# Nanobody replacements at the surface of a DUF3168 protein

The target is a DUF3168 domain-containing protein from Hyphomicrobiales.

Target sequence: MADPVFELQGAIITRLRATPAVTALVPAERIRDIPNATWTNVDYISVGPSNFMPDDYDCVDGGEVMIQFDCWSVTGLATVRAIADALRVATRDWVPALATNRVVSFSHWRTDYIRNPPINQASVRFTAIIDAI

Starting nanobody, numbered sequentially along the chain: QVQLQESGGGLVQAGGSLRLSCAASGNTSNIYFMGWYRQAPGKEREFVAGILAYGITVYADSVKGRFTISRDNAKNTVYLQMNSLKPEDTAVYYCAVERITDSGSSPPEYYWGQGTQVTVSS

The predicted pose of the binder on its target:
């Protein structure tokens, strides 16, 4: 089995890049796990921290994933809020289909808005339950 | 289900203007986004202009100041006024709609028009 966090990350990126409201705010090429070091004056979406909490059962490989996506805007706080809202809407009631892992549930968990001038940030966190089978 | 009807494309000389329309019909409740993308031959589809819920308008940098998007909510129609057209604006223009479904049982629905050709000659 591939890493469930890595597979989930890729599925979310693919979905965001295909979502009109998201790509209206952030072009698809600026939605990726590692931001381009030259992006000093643009809005973008990058992958933030993640974790995987495996189940305690001996014969079960399932667990819980938390994954964060960071929305960045130099334009303003209203813009970063719009980006974060578009991410939450894009993933509403969506269950990712992964290549080697099975997602039982997936949902937006929390958004934090971080004002640290001159940069505005929203941390959008999702949780998923990964099936052992 | 939402049906999209696009109109207004055509051939125009550089510096000219065109106005595109996209009318949404069918189940038009809870439209979160309406807008325009374009695709030139051999290039990827790119965002042009759109209207998000709450009336927020968004423009690609390449069209700011030349294009204006507006929406008639009563007709569920979005308009793209394209002024000062340049040859690089030549593309197929697609209407896009993102609709939020009722209740927590299905994800947002995405709809794309068939496209309308805009050709800007020098």
């Amino acid at each position: 089995m591939a890493d469930p966090v890595f597979e989930l990350q890729g599925a979310i990126i693919t979905r965001l890049r295909a979502t009109p409201a998201v790509t209206a705010l952030v072009p698809a090429e600026r939605i990726r796990d590692i931001p381009n070091a030259t992006w000093t004056n643009v809005d973008y979406i990058s992958v933030g921290p993640s974790n995987f909490m495996p189940d305690d059962y001996d014969c079960v490989d399932g667990g819980e994933v938390m994954i964060q996506f960071d929305c960045w805007s130099v334009t303003g706080l209203a813009t970063v809020r719009a980006i974060a809202d578009a991410l939450r809407v894009a993933t509403r009631d969506w269950v990712p289909a992964l290549a080697t892992n099975r997602v039982v549930s997936f949902s937006h968990w929390r958004t934090d808005y971080i004002r640290n001038p001159p940069i505005n940030q929203a941390s959008v966190r999702f949780t998923a339950i990964i099936d052992a089978i | 289900q939402v049906q999209l009807q696009e109109s207004g494309g055509g051939l125009v000389q550089a510096g000219g203007s065109l106005r595109l329309s996209c009318a949404a019909s069918g189940n038009t409740s809870n439209i979160y986004f309406m807008g325009w993308y374009r695709q030139a031959p051999g290039k990827e589809r790119e965002f042009v202009a759109g209207i998000l819920a709450y009336g927020i308008t968004v423009y690609a940098d390449s069209v700011k100041g030349r294009f204006t998007i507006s929406r008639d909510n009563a007709k569920n129609t979005v308009y793209l006024q394209m002024n000062s057209l340049k040859p690089e604006d030549t593309a197929v223009y697609y209407c896009a709609v993102e609709r939020i479904t009722d209740s927590g049982s299905s994800p947002p629905e995405y709809y794309w028009g068939q496209g309308t050709q805009v050709t800007v000659s020098s």

All structures and outcomes here are computed rather than measured, so every effect on binding is a prediction.

## E98Q and Y110I

What happens when CDR3 takes E98Q and Y110I?

Prediction: The variant is strongly disfavored by the calculation. In the parent sequence, E98 hydrogen-bonds to the backbone of target A21, while Y110 hydrogen-bonds to target R15 and T19 and rests against T19 and P20. The variant cannot be placed reliably, so its contacts are unknown.

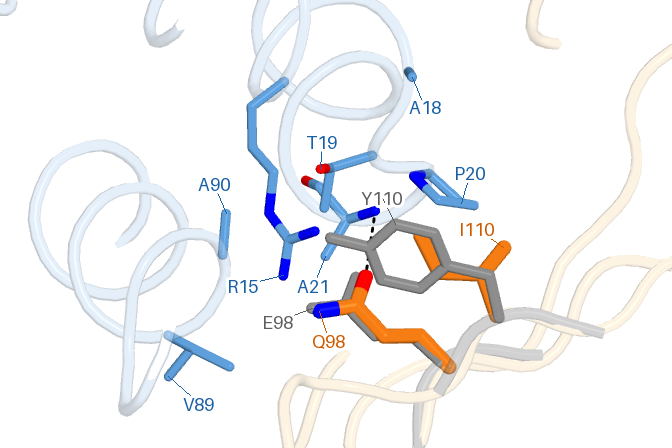
E98Q and Y110I near target R15, T19, P20 and A21, with old side chains gray, new ones orange and target residues blue. Only one of the repeated predictions is pictured each time, with dashes for its possible hydrogen bonds; the discussion ignores those that don't recur across predictions.

## Y32F and P108T

How does Y32F in CDR1 fare with P108T in CDR3?

Prediction: The pair is predicted to bind far worse, and no dependable pose emerges. Binder Y32 lies against target A21, A86 and V89, hydrogen-bonding to D85 and the A86 backbone; binder P108 meets target V89 and A90. Losing the tyrosine hydroxyl, the rigid proline ring or both may be responsible.

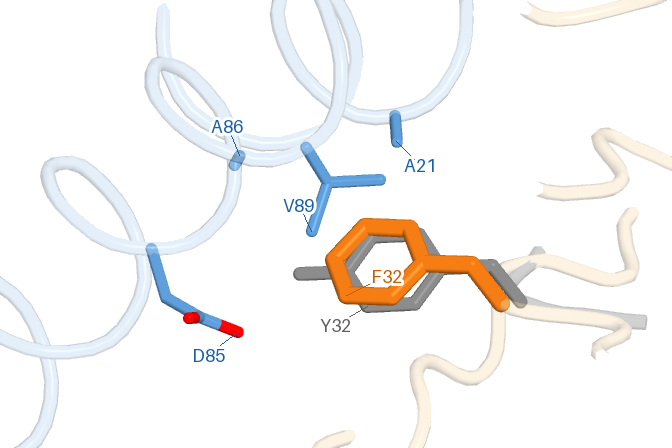
Y32F beside target A21, D85, A86 and V89.

## L52F and I100V

What follows from L52F in CDR2 and I100V in CDR3?

Prediction: This variant is superior by the score and becomes the parent sequence. Binder F52 covers target A21 and L25, as leucine did. V100 only grazes target V89, which isoleucine pressed against, and binder W112 gains contact with target P20. The larger ring may fill its nonpolar patch better, though neither replacement is tested alone.

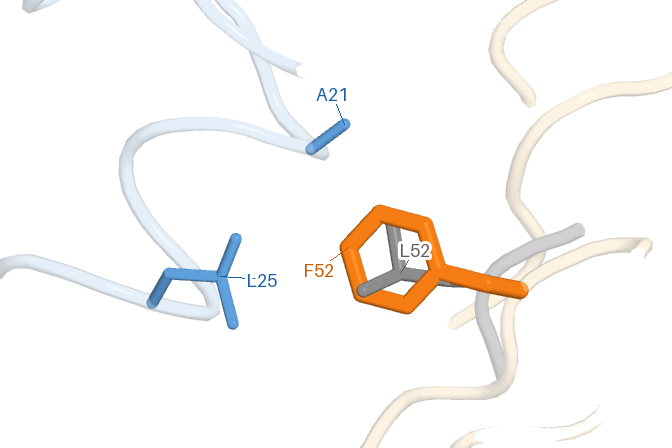
L52F beside target A21 and L25.

## F33Y and P107G

How does the model judge F33Y with P107G?

Prediction: Binding is much less likely, by the model. Y33 keeps the contacts with target P20, A21 and A24, while G107 trades proline's packing against target D93 and W94 for a backbone hydrogen bond with D93. Binder Y37, G104 and P108 lose contacts with target T23, D93 and V89, respectively, although V100 gains target R92. The added hydroxyl or a looser loop may unsettle neighboring residues.

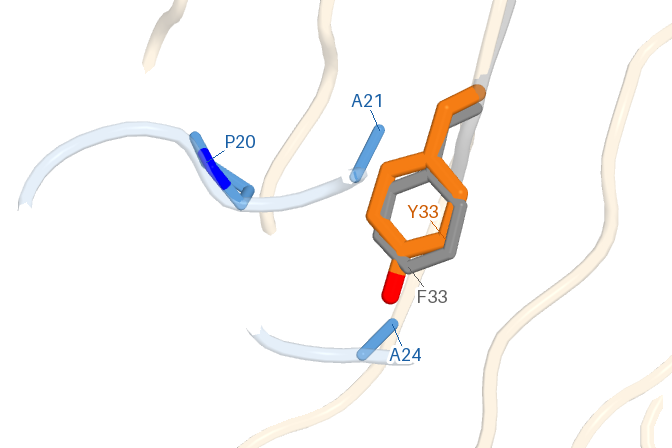
F33Y with target P20, A21 and A24.

## F52V and Y110Q

What do F52V and Y110Q do together?

Prediction: The result is far inferior by the score. The replacements remove the rings that cover target A21 and L25 (binder F52) and target T19 and P20 (binder Y110). Reduced nonpolar contact is a plausible cause, but there is no trustworthy pose to confirm it.

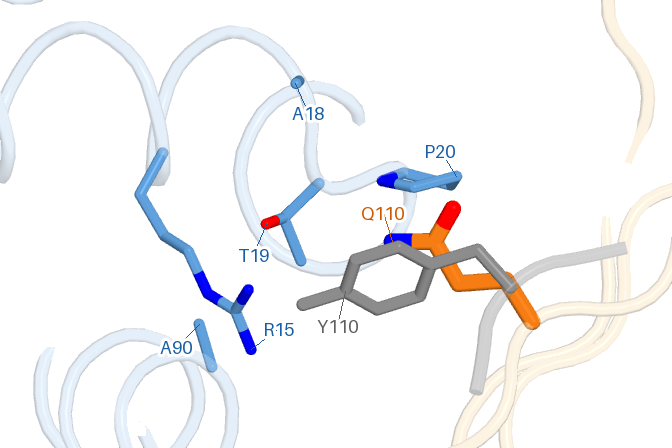
Y110Q near target R15, T19 and P20.

## P107H and Y110L

What if CDR3 carries P107H and Y110L?

Prediction: Much weaker binding is expected, and the model settles on no clear arrangement. In the parent sequence, P107 sits against target D93 and W94, and Y110 against target T19 and P20. Altering both may deprive the loop of support in separate places.

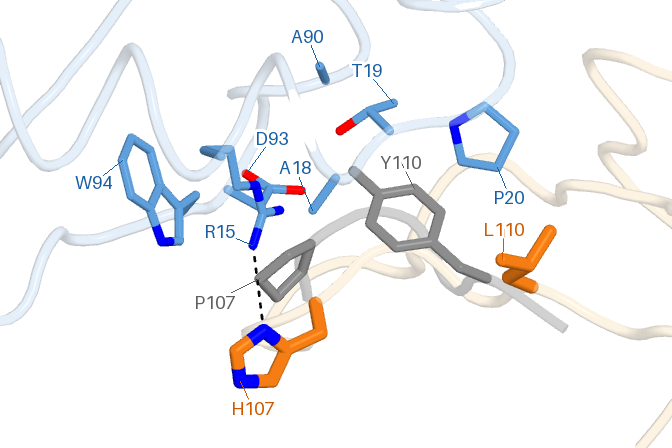
P107H and Y110L near target T19, P20, D93 and W94.

## Y32R and Y54R

How do the arginines of Y32R and Y54R fare?

Prediction: The calculation heavily disfavors them. Binder R32 forms a salt bridge with target D85, but gives up tyrosine's packing and approaches the positive target R88. Binder Y54 brushed target A82 and D85, whereas R54 holds no lasting contact. Binder E98, G104 and P107 also lose contacts. The salt bridge probably cannot offset the lost fit and charge repulsion.

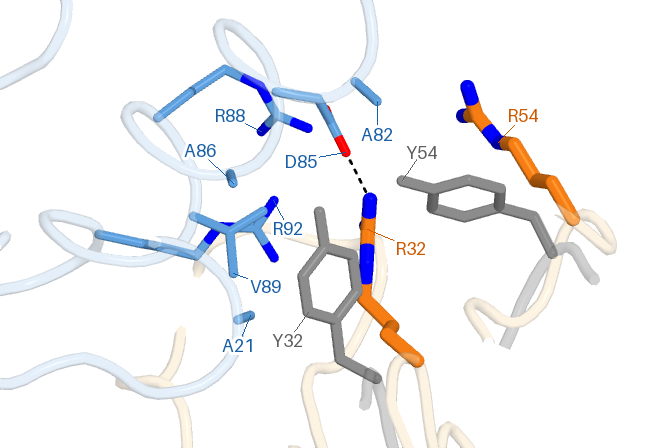
Y32R and Y54R with target A82, D85, A86 and R88.

## I56F and V100I

What comes of I56F in CDR2 together with V100I?

Prediction: The variant is predicted to bind better and is carried forward as the parent sequence. Binder I56 had no stable partner, but F56 reaches the target helix at A78, T79 and A82. Restored I100 again leans on target V89, and binder P108 gains target R92. Added packing from either replacement could explain the gain.

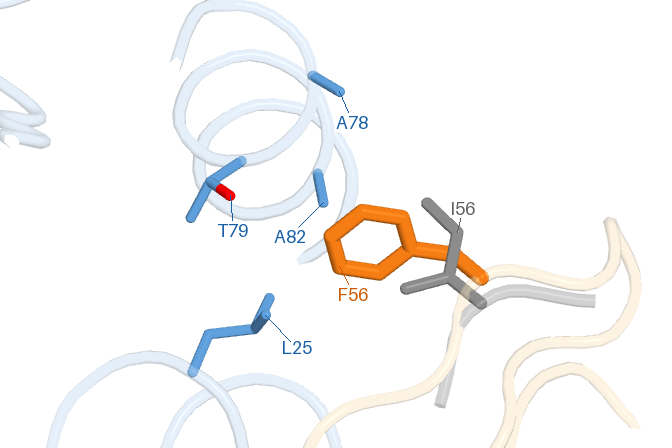
I56F with target L25, A78, T79 and A82.

## E98D and P108R

Where does E98D with P108R stand?

Prediction: It is inferior by the score. The shorter D98 keeps the hydrogen bond to the target A21 backbone and adds contact with P20. R108 abandons proline's contacts with target V89 and R92, while binder F56 loses target T79 and P107 loses target W94. These changes suggest that arginine suits position 108 poorly.

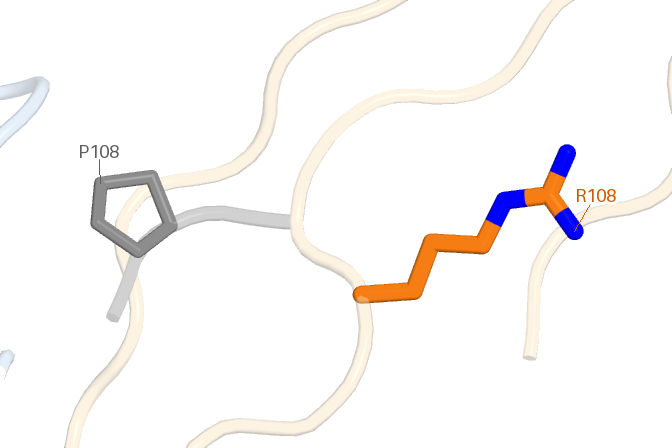
P108R with the old binder laid onto the new pose, and no target residue close enough to be drawn.

## E98D and P107G

What if E98D is paired with P107G?

Prediction: The variant is about level by the score, and the parent sequence stays. D98 retains its bond to target A21, and G107 replaces packing with a backbone bond to target D93. Binder S105 and P108 gain backbone bonds to target V95 and R15, respectively, perhaps compensating. This tolerance points toward F33Y and P108R in the earlier setbacks, without isolating either.

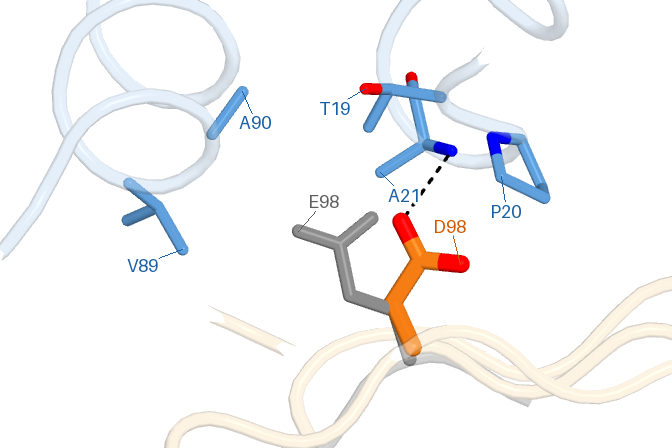
E98D near target T19, P20 and A21.

## Y54F and Y110H

What is the effect of Y54F and Y110H?

Prediction: The model makes this variant less likely to bind. F54 settles against target A82, which tyrosine only skimmed. H110 still touches target T19 and P20 but lacks tyrosine's hydrogen bonds to R15 and T19. The contacts do not reveal which replacement carries the cost.

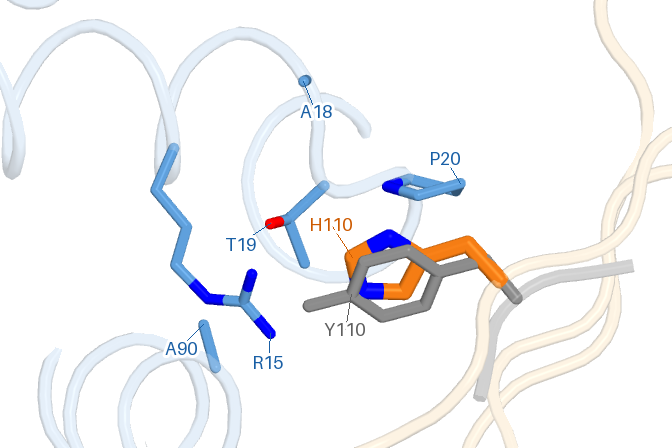
Y110H beside target R15, T19 and P20.

## Y32T and F33L

How does CDR1 respond to Y32T and F33L?

Prediction: Modeled binding is far worse. T32 keeps none of tyrosine's contacts, and L33 retains target A21 but loses P20 and A24. Binder Y37 also loses its packing against target P20 and its hydrogen bonds to T23 and A24. The adjacent rings appear to seat this face of the nanobody.

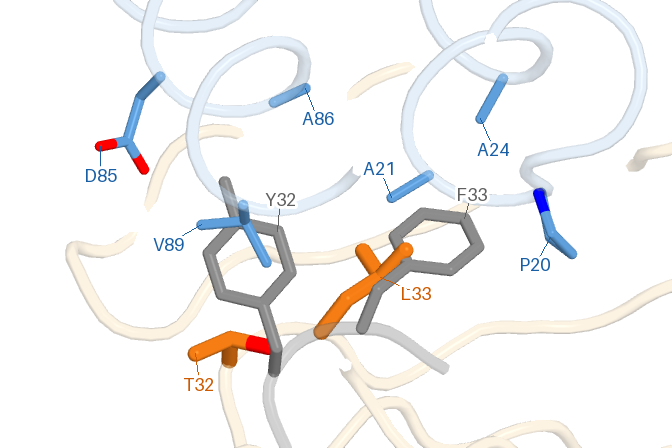
Y32T and F33L with target P20, A21, A24, D85 and V89.

## F52M and P107N

What does the calculation make of F52M and P107N?

Prediction: It disfavors the pair. M52 preserves contact with target A21 and L25, but N107 lets go of target D93 and W94. Binder P108 and W112 lose their packing too, which new contacts from T101 and Y110 apparently do not repay.

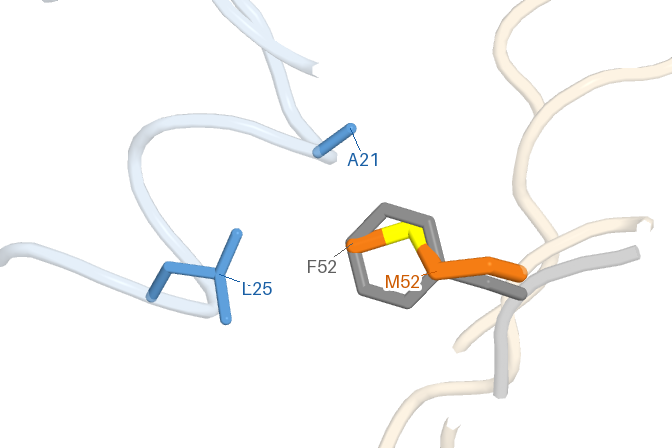
F52M beside target A21 and L25.

## F33D and S103E

What happens with the acidic replacements F33D and S103E?

Prediction: The variant is far inferior by the score and has no reliable pose. Binder F33 ordinarily covers target P20, A21 and A24, while S103 just skims target R92 and D93. Burying aspartate's charge against that nonpolar patch is probably costly, although S103E may contribute.

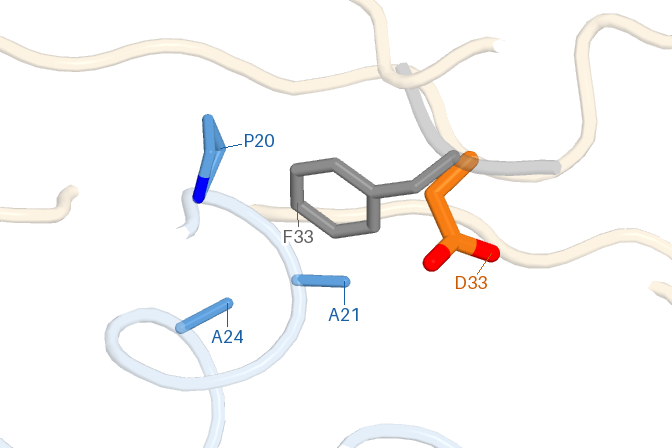
F33D near target P20, A21 and A24, with the variant laid onto the earlier design's pose.

## P108I and Y110H

How does P108I combine with Y110H?

Prediction: Predicted binding is essentially unchanged, and neither replacement is kept. I108 touches target V89 and A90, where proline touched V89 and R92. H110 retains only target P20, while binder E98 gains packing against P20 and A21. Tyrosine's hydrogen bonds at position 110 therefore seem dispensable here.

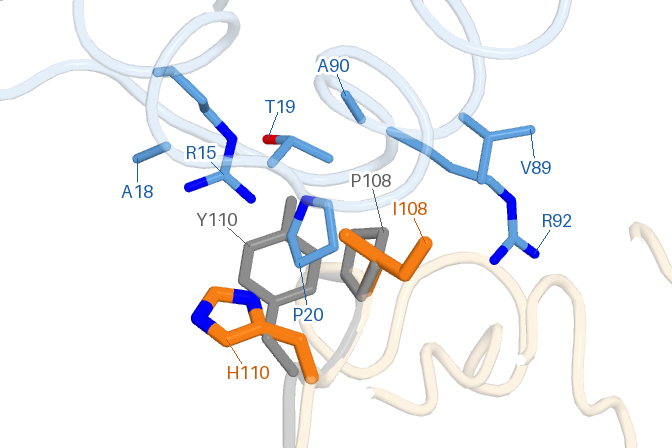
P108I and Y110H near target T19, P20, V89 and A90.

## F56L and Y110V

What results from F56L and Y110V?

Prediction: The calculation has no clear preference, so the parent sequence remains. L56 gives up the ring's packing and only brushes target L25 and A82, while V110 keeps just target P20. Binder Y32 loses its bond to target A86, and V58 loses target L25. The contacts do not explain why these losses cost so little.

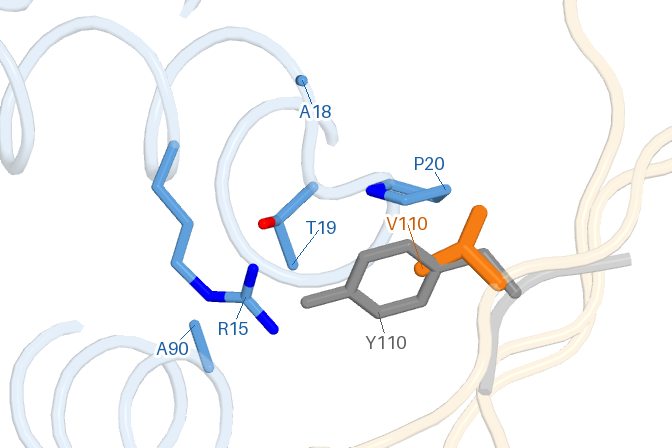
Y110V near target R15, T19 and P20.

## The resulting design

The overall best is the variant made with I56F and V100I. Because position 100 returns to isoleucine, it differs from the start only by L52F and I56F. It is predicted to bind far better than the starting nanobody, with a confidently modeled interface.

Final sequence: QVQLQESGGGLVQAGGSLRLSCAASGNTSNIYFMGWYRQAPGKEREFVAGIFAYGFTVYADSVKGRFTISRDNAKNTVYLQMNSLKPEDTAVYYCAVERITDSGSSPPEYYWGQGTQVTVSS

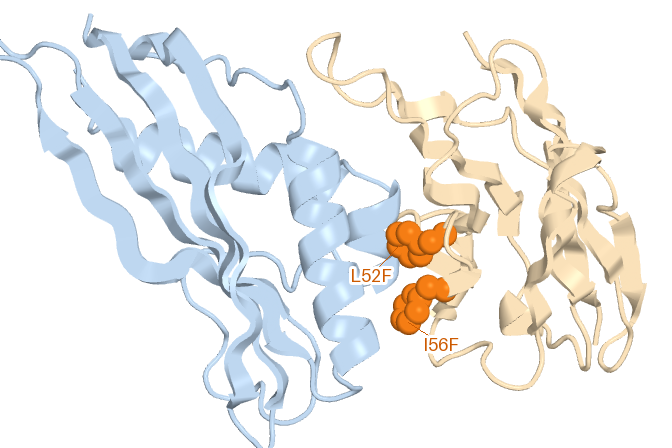
The whole final complex, with the target pale blue, the binder pale orange and the L52F and I56F side chains as orange spheres.

## What this target wants from a binder

The predictions favor aromatic rings laid over the target's alanine-rich helices. Binder Y32 combines packing with hydrogen bonds to target D85 and A86, and F33 covers target P20, A21 and A24, supported by framework Y37 and F47. In CDR2, F52 and F56 are jointly favored over the starting aliphatic residues, although leucine at 56 is tolerated in one pairing.

In CDR3, the predictions favor an acidic residue at 98, bonded to the target A21 backbone, and nonpolar residues at 100 and 108 against target V89. Proline suits 107, with glycine tolerated alongside E98D. Position 110 touches target P20 in every tolerated variant, and histidine or valine can stand in for tyrosine in some combinations.

The calculations argue against replacing Y32 or F33, introducing charge at 32, 33 or 108, and placing histidine or asparagine at 107. Each of these cautions rests on paired replacements, so the individual effects remain inferences.